# Varying a two-helix minibinder against DNA polymerase III subunit chi

The starting design is a 73-residue minibinder that lays two helices against DNA polymerase III subunit chi from Gammaproteobacteria. All structures and outcomes here come from computation, not from measurement.

Target sequence: MSETCQVDFYILARPTQSAGELACRLAMKAWTQGHSVIVCAESTEQAERLDELMWDCPPGRFLPHQRGEGEAPVGIVTQGEELTREGDLVINLTTEPVPDPSRFRRLLEIVPVSSGRRDASREKYRTYREQGLSPETHKMG

Starting design: SAKIIKRIRKKHRKKARKKVRKIFRKLKRQVARLVASGGSPAGVLRHVAQLDNAIYKYVEKIKRLMAAEIAAQ

Backbone model:
């Protein structure tokens, strides 16, 4: 019997709040609970910034990570890369829905303050609902 | 130069990633065995916490070696 994918939307309250830093904290929590993580970046540039950020974020810890799918607990992929990994958790920073989210036990959507990102988020919410998932929303701040 | 610093950083980070990948592979096997035997989630979390600390200490050592090599340029 397979479990339904749990979908959570994290809505940032201020434009100064970093989606990348929240992704680091969520990924660290997952890693310390023994789970693997894929982070979907909007672009190669964002993926590179995330890779660099994860060397020092969160402070006082090291988040084991790599670009692409592989053996590291956290893999950073871009929007155009095909996700082949099944697993515990995916964190989506892109404007597109994650395809076939049931491959993952959890899907985390991070929504920064931006009218374009909020509109995309509403479309993703509707798309996941239409697929029979029941997304939850969390206001950050 | 910026090229030399980039090369030094890449070298040390590659070393760090290799070690961390081995540790994580070992952890995944240990978790799988524990789950298969009906083991406690608390036992898994304690083991992960020990590995998390060891990984951080190792990576901090690599960062210090990297910084020393950069400073010697």

The binder's first helix runs past target W55 and P64, forming salt bridges with target D51, E52 and E71. Its second helix lies against target W31 and F62 and pairs charges with target D56 and R61.

Each design is made from, and compared with, the parent sequence, meaning the best one so far. Target residues are always marked as such; all others belong to the binder.

## 1. R13M

In the first helix, R13 forms a salt bridge with target E52 and rests against target W55. Could R13M cost the binder some of its grip?

Yes, the predicted grip loosens sharply, and no reliable bound arrangement emerges. Methionine is long and flexible but uncharged, so loss of the salt bridge is a likely cause.

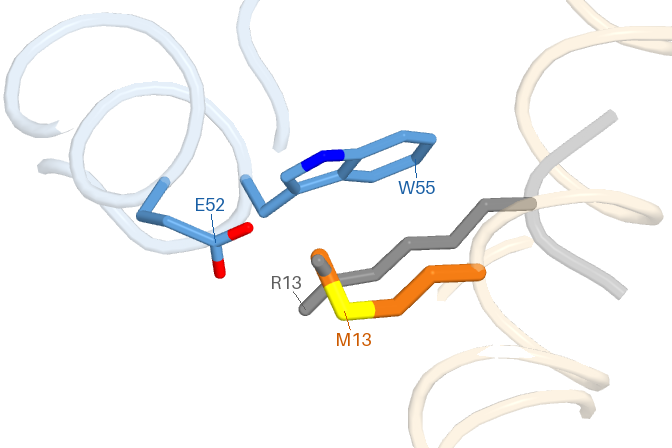
R13M beside target E52 and W55, with the old side chain in gray, the new one in orange and target residues in blue. Dashes in these pictures mark polar contacts in a single prediction; the text goes by what most predictions agree on, which may be fewer bonds.

## 2. R13Y and L27F

R13 meets target E52 and W55, while L27, further along the helix, touches target W31. Does combining R13Y with L27F favour or disfavour binding?

It disfavours predicted binding, and the binder's placement becomes uncertain. Tyrosine cannot supply arginine's charge, though the bulkier F27 may also contribute.

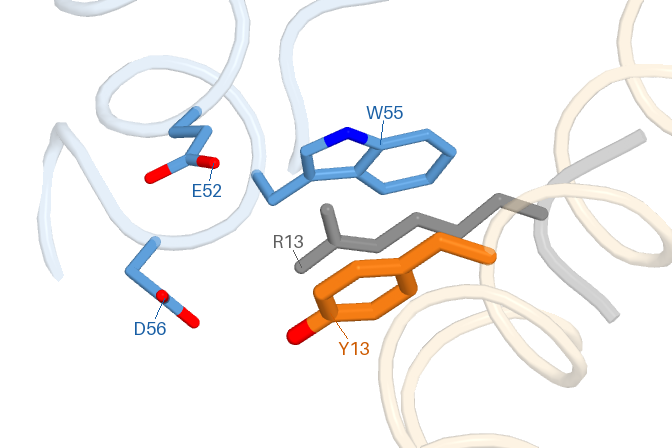
R13Y with target E52, W55 and D56.

## 3. L45Q and V59Y

In the second helix, L45 touches target Q33, and V59 sits against target W55 and F62. After L45Q and V59Y, how well does the binder bind?

Probably less well, according to a prediction that settles on no clear complex. Tyrosine may crowd the space valine fills, but the two replacements cannot be judged separately.

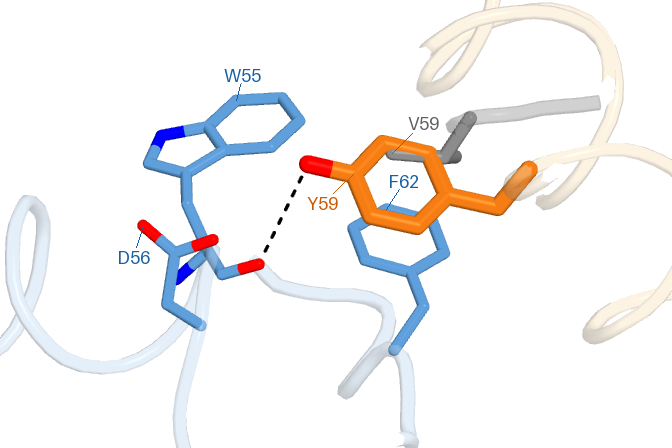
V59Y with target W55, D56 and F62.

## 4. F24L

The ring of F24, in the first helix, contacts target W31, E71, A72 and P73. Could F24L weaken the binder's hold?

No, the modelled hold tightens greatly, and this design becomes the parent sequence. L24 nestles against target P64 and P73. Target W31 loses its contact with L27, and its hydrogen bond with D52 gives way to packing. The smaller, still hydrophobic leucine may fit better against the target's prolines.

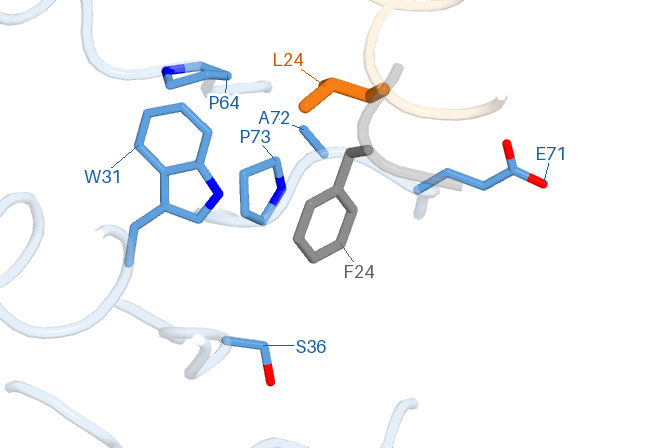
F24L among target W31, P64, E71, A72 and P73.

## 5. L45H

L45 leans on target Q33. Does L45H favour or disfavour binding?

It is predicted to do neither, and is not kept. Histidine still touches target Q33 and adds a hydrogen bond to the backbone of target T32. That bond may only repay the cost of removing water from its polar partners.

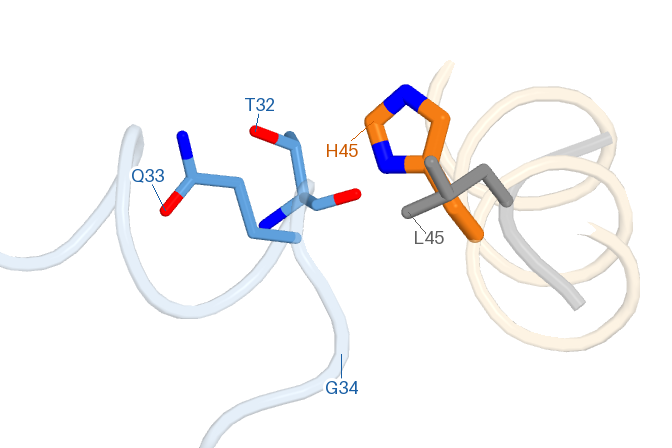
L45H with target T32, Q33 and G34.

## 6. R13P and I55R

R13 engages target E52 and W55, and I55, in the second helix, lies against target W31 and F62. How well does the binder bind after R13P and I55R?

The prediction is far poorer, with no dependable docking. Either replacement could be responsible: proline removes a charge and tends to break helices, while arginine brings a long, charged chain into a hydrophobic contact.

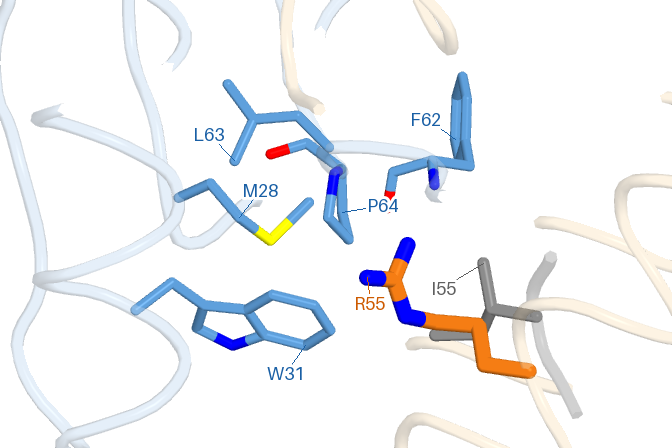
I55R laid onto the parent's pose, near target M28, W31, F62 and P64.

## 7. I55L

Could I55L, which only rearranges the side chain touching target W31 and F62, cost the binder some grip?

No, the computed grip stays about the same, and the parent sequence stands. L55 contacts target W31 and P64, and L24 now reaches target A72. The patch seems to accept either hydrophobic shape.

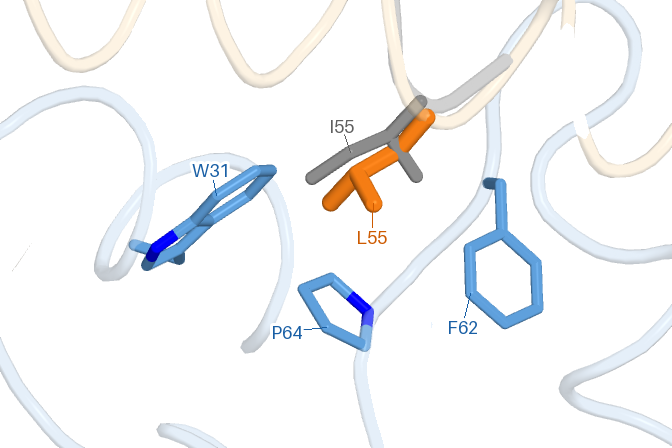
I55L with target W31, F62 and P64.

## 8. S37A

S37, in the first helix, makes no lasting contact with the target. Does S37A help or hinder binding?

Neither, by prediction, so serine stays. Alanine also keeps clear of the target, which probably explains why losing the hydroxyl matters little.

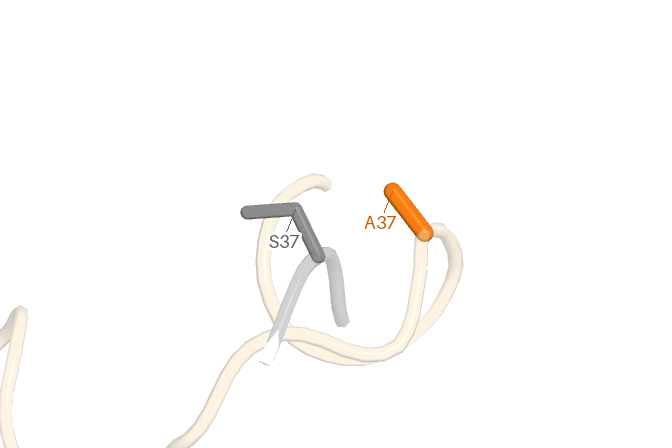
S37A, with no target residue close enough to draw.

## 9. R13Q and I55V

R13 pairs with target E52 and touches target W55, while I55 covers target W31 and F62. After R13Q and I55V, how well does the binder bind?

It is expected to bind far less well. Q13 stays against target W55 but offers target E52 only a hydrogen bond, and V55 reaches only target F62. R9 gains a salt bridge to target E52, and Y56 a contact with target F62. These gains apparently cannot offset the lost charge, the reduced packing, or both.

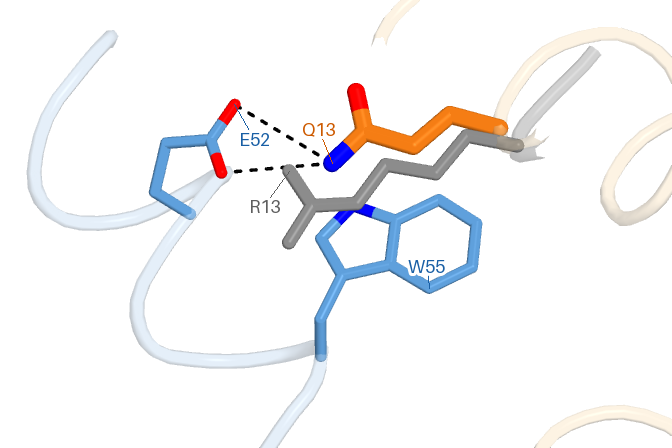
R13Q with target E52 and W55.

## 10. R13K and R17G

R13 and R17, a turn apart, both lie on target W55 and pair with target E52 and D51 respectively. R17 also hydrogen-bonds to the backbone of target H65. Could R13K with R17G loosen the grip?

Yes, the predicted grip weakens severely, leaving no well-defined complex. Lysine keeps the charge but lacks arginine's flat tip, while glycine removes a side chain and tends to destabilise helices. Either could matter.

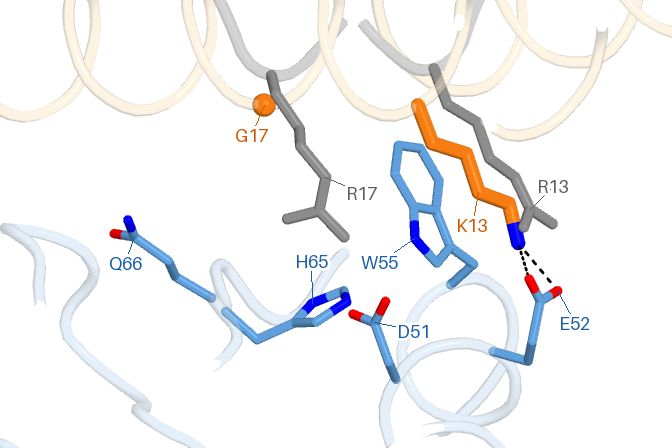
R13K and R17G with target D51, E52, W55 and H65.

## 11. R17A and V20M

R17 contacts target D51, W55 and H65, and nearby V20 sits against target F62 and P64. Do R17A and V20M together favour or disfavour binding?

They strongly disfavour modelled binding. A17 makes no stable contact, and M20 touches only target F62. Losing arginine's network is a plausible cause, although methionine's extra length may share the blame.

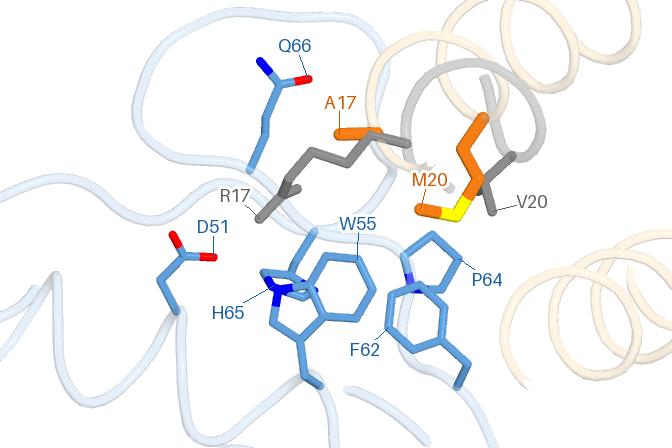
R17A and V20M with target D51, W55, F62, P64 and H65.

## 12. R9H

R9, early in the first helix, only grazes target E52. How well does the binder bind after R9H?

Probably far less well: the prediction no longer places it reliably. So faint a contact does not explain the drop, though longer-range attraction to the acidic surface may play a part.

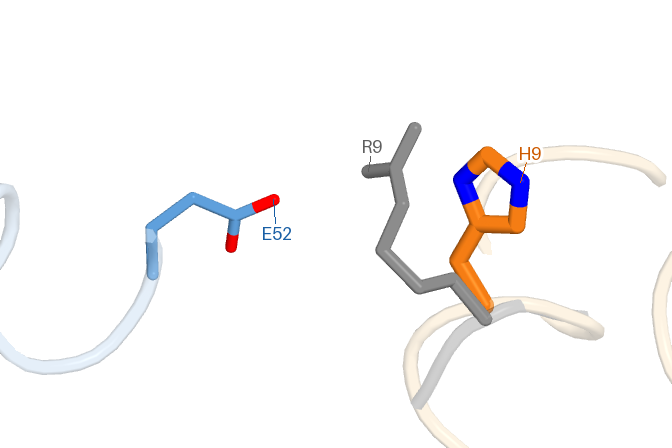
R9H laid onto the parent's pose, near target E52.

## 13. Y56H

Y56, in the second helix, rests on the target's loop at G60 and R61. Could Y56H cost the binder some of its hold?

Yes, the computed hold loosens. Histidine stays against target R61 and hydrogen-bonds both to it and to the backbone of target G60. These contacts do not explain the decline, but they show that extra hydrogen bonds need not improve a design.

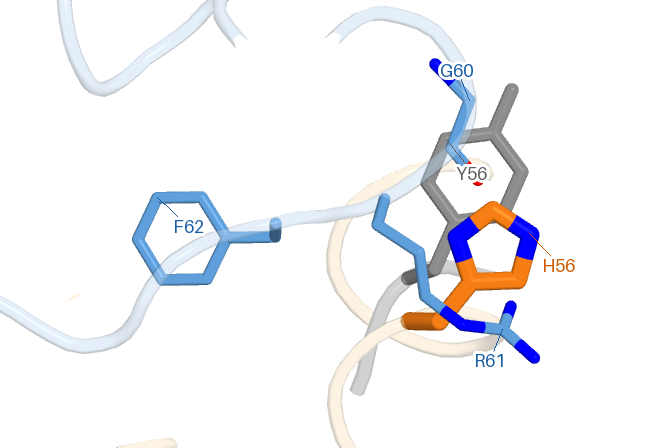
Y56H with target G60, R61 and F62.

## 14. V20T and V59R

V20 touches target F62 and P64, and V59 touches target W55 and F62. Does pairing V20T with V59R favour or disfavour binding?

It heavily disfavours predicted binding, and no convincing interface forms. A hydroxyl and a large charged group both enter hydrophobic contacts, and either may be poorly accommodated.

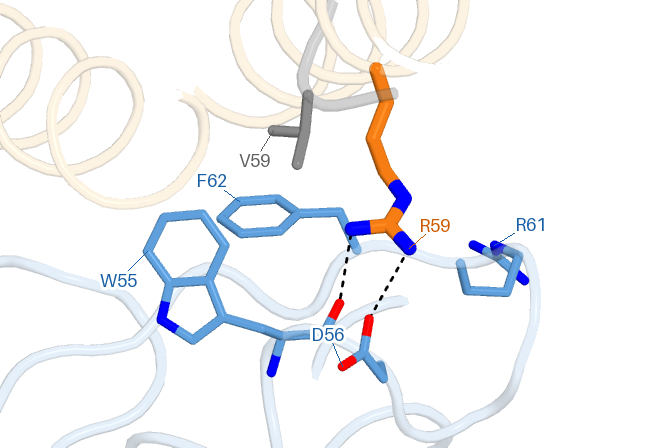
V59R with target W55, D56, R61 and F62.

## 15. V48S

V48, in the second helix, lies against target W31 and T32. After V48S, how well does the binder bind?

About as well as before, the prediction suggests, and valine is retained. Serine makes no persistent contact, and L45 loses touch with target Q33, so these contacts appear to contribute little.

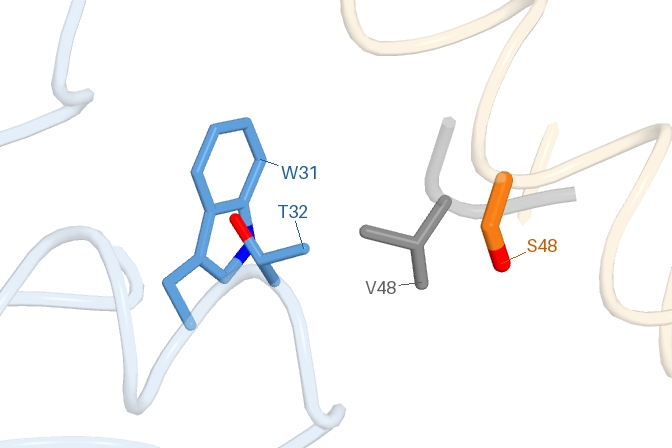
V48S with target W31 and T32.

## 16. P41Y and Y56V

P41, near the start of the second helix, has no regular target partner, while Y56 touches target G60 and R61. Could P41Y with Y56V cost some grip?

No, the predicted grip tightens, and both replacements join F24L in the parent sequence. Y41 hydrogen-bonds to the backbone of target Q33, and V56 touches target R61. Target W31 gains packing from L24 and L27 and a hydrogen bond with D52, while V59 loses contact with target W55. Tyrosine's reach, valine's smaller size, or both may seat the helices better.

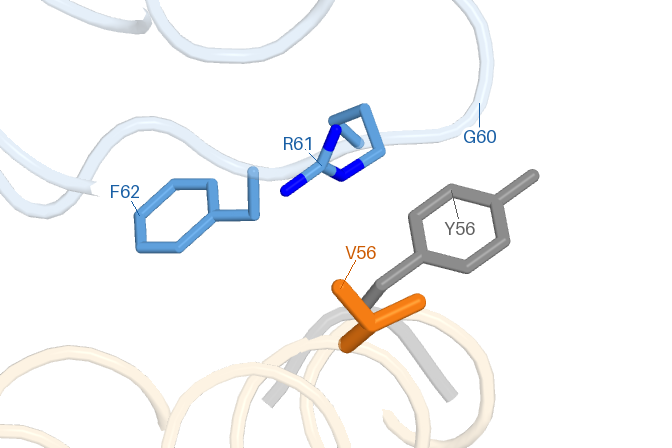
Y56V with target G60, R61 and F62.

## 17. R13W

R13 still pairs with target E52 and lies on target W55. Does R13W favour or disfavour binding?

It greatly disfavours computed binding, and the binder's position is left unresolved. Tryptophan offers a broad, flat surface but no charge, which again suggests that packing cannot stand in for the salt bridge.

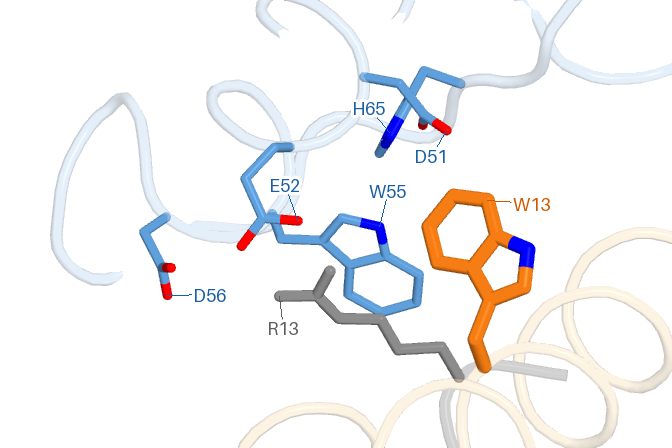
R13W laid onto the parent's pose, near target D51, E52, W55 and D56.

## 18. V20K

In the current parent sequence, V20 contacts target F62. How well does the binder bind after V20K?

It is expected to bind far less well, with no trustworthy bound structure. The likely difficulty is burying a long, charged side chain where a compact hydrophobic one fits.

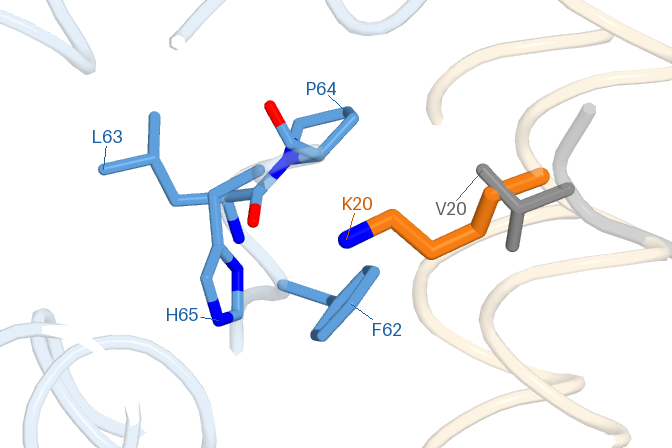
V20K laid onto the parent's pose, near target F62, L63, P64 and H65.

## 19. V56T

V56 rests against target R61. Could V56T, which exchanges a methyl group for a hydroxyl, loosen the grip?

No, the modelled grip tightens, and the replacement is kept. T56 only brushes target G60, R61 and F62, so direct contacts do not account for the gain. A small polar side chain may simply sit more comfortably beside this loop.

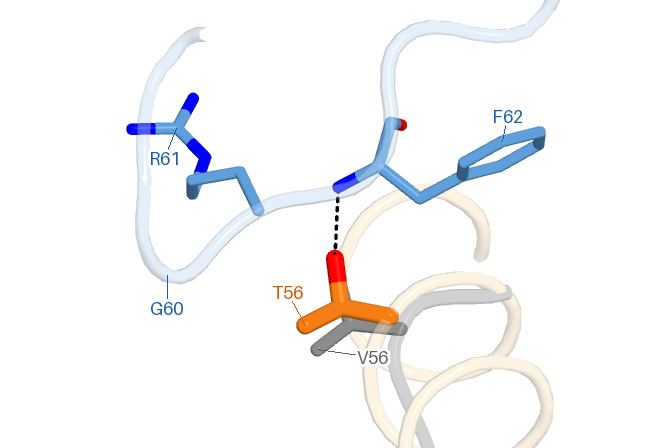
V56T with target G60, R61 and F62.

## What does this target want from a binder?

The best sequence is design 19, which carries F24L, P41Y and Y56T relative to the start. Its predicted binding is far better than the starting design's, and its interface is modelled with confidence.

Final design: SAKIIKRIRKKHRKKARKKVRKILRKLKRQVARLVASGGSYAGVLRHVAQLDNAITKYVEKIKRLMAAEIAAQ

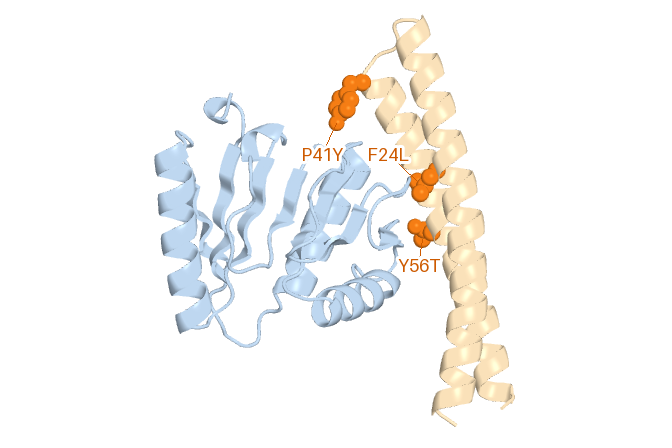
The final complex, with the target in pale blue, the binder in pale orange and side chains that differ from the start as orange spheres.

The predictions favour arginines facing the target's acidic helix. R13 and R17 pair with target E52 and D51 while lying against target W55, and every design that replaces either fares worse, although R17 is never changed alone. R9 is also much preferred to histidine despite its slight contact. R25, D52 and K63 add salt bridges to target E71, R61 and D56, but their importance is untested.

Around target W31, F62 and P64, the predictions favour modestly sized hydrophobic side chains: valine at binder positions 20 and 59, leucine over phenylalanine at 24, and isoleucine or leucine at 55. Beside target R61, threonine does best at binder position 56, in a design that also has Y41 reaching target Q33. Binder positions 37, 45 and 48 tolerate the replacements tried.

The predictions argue against removing the arginines at binder positions 9, 13 and 17, putting charged or bulky groups into the hydrophobic centre, and choosing a replacement merely because it adds a hydrogen bond.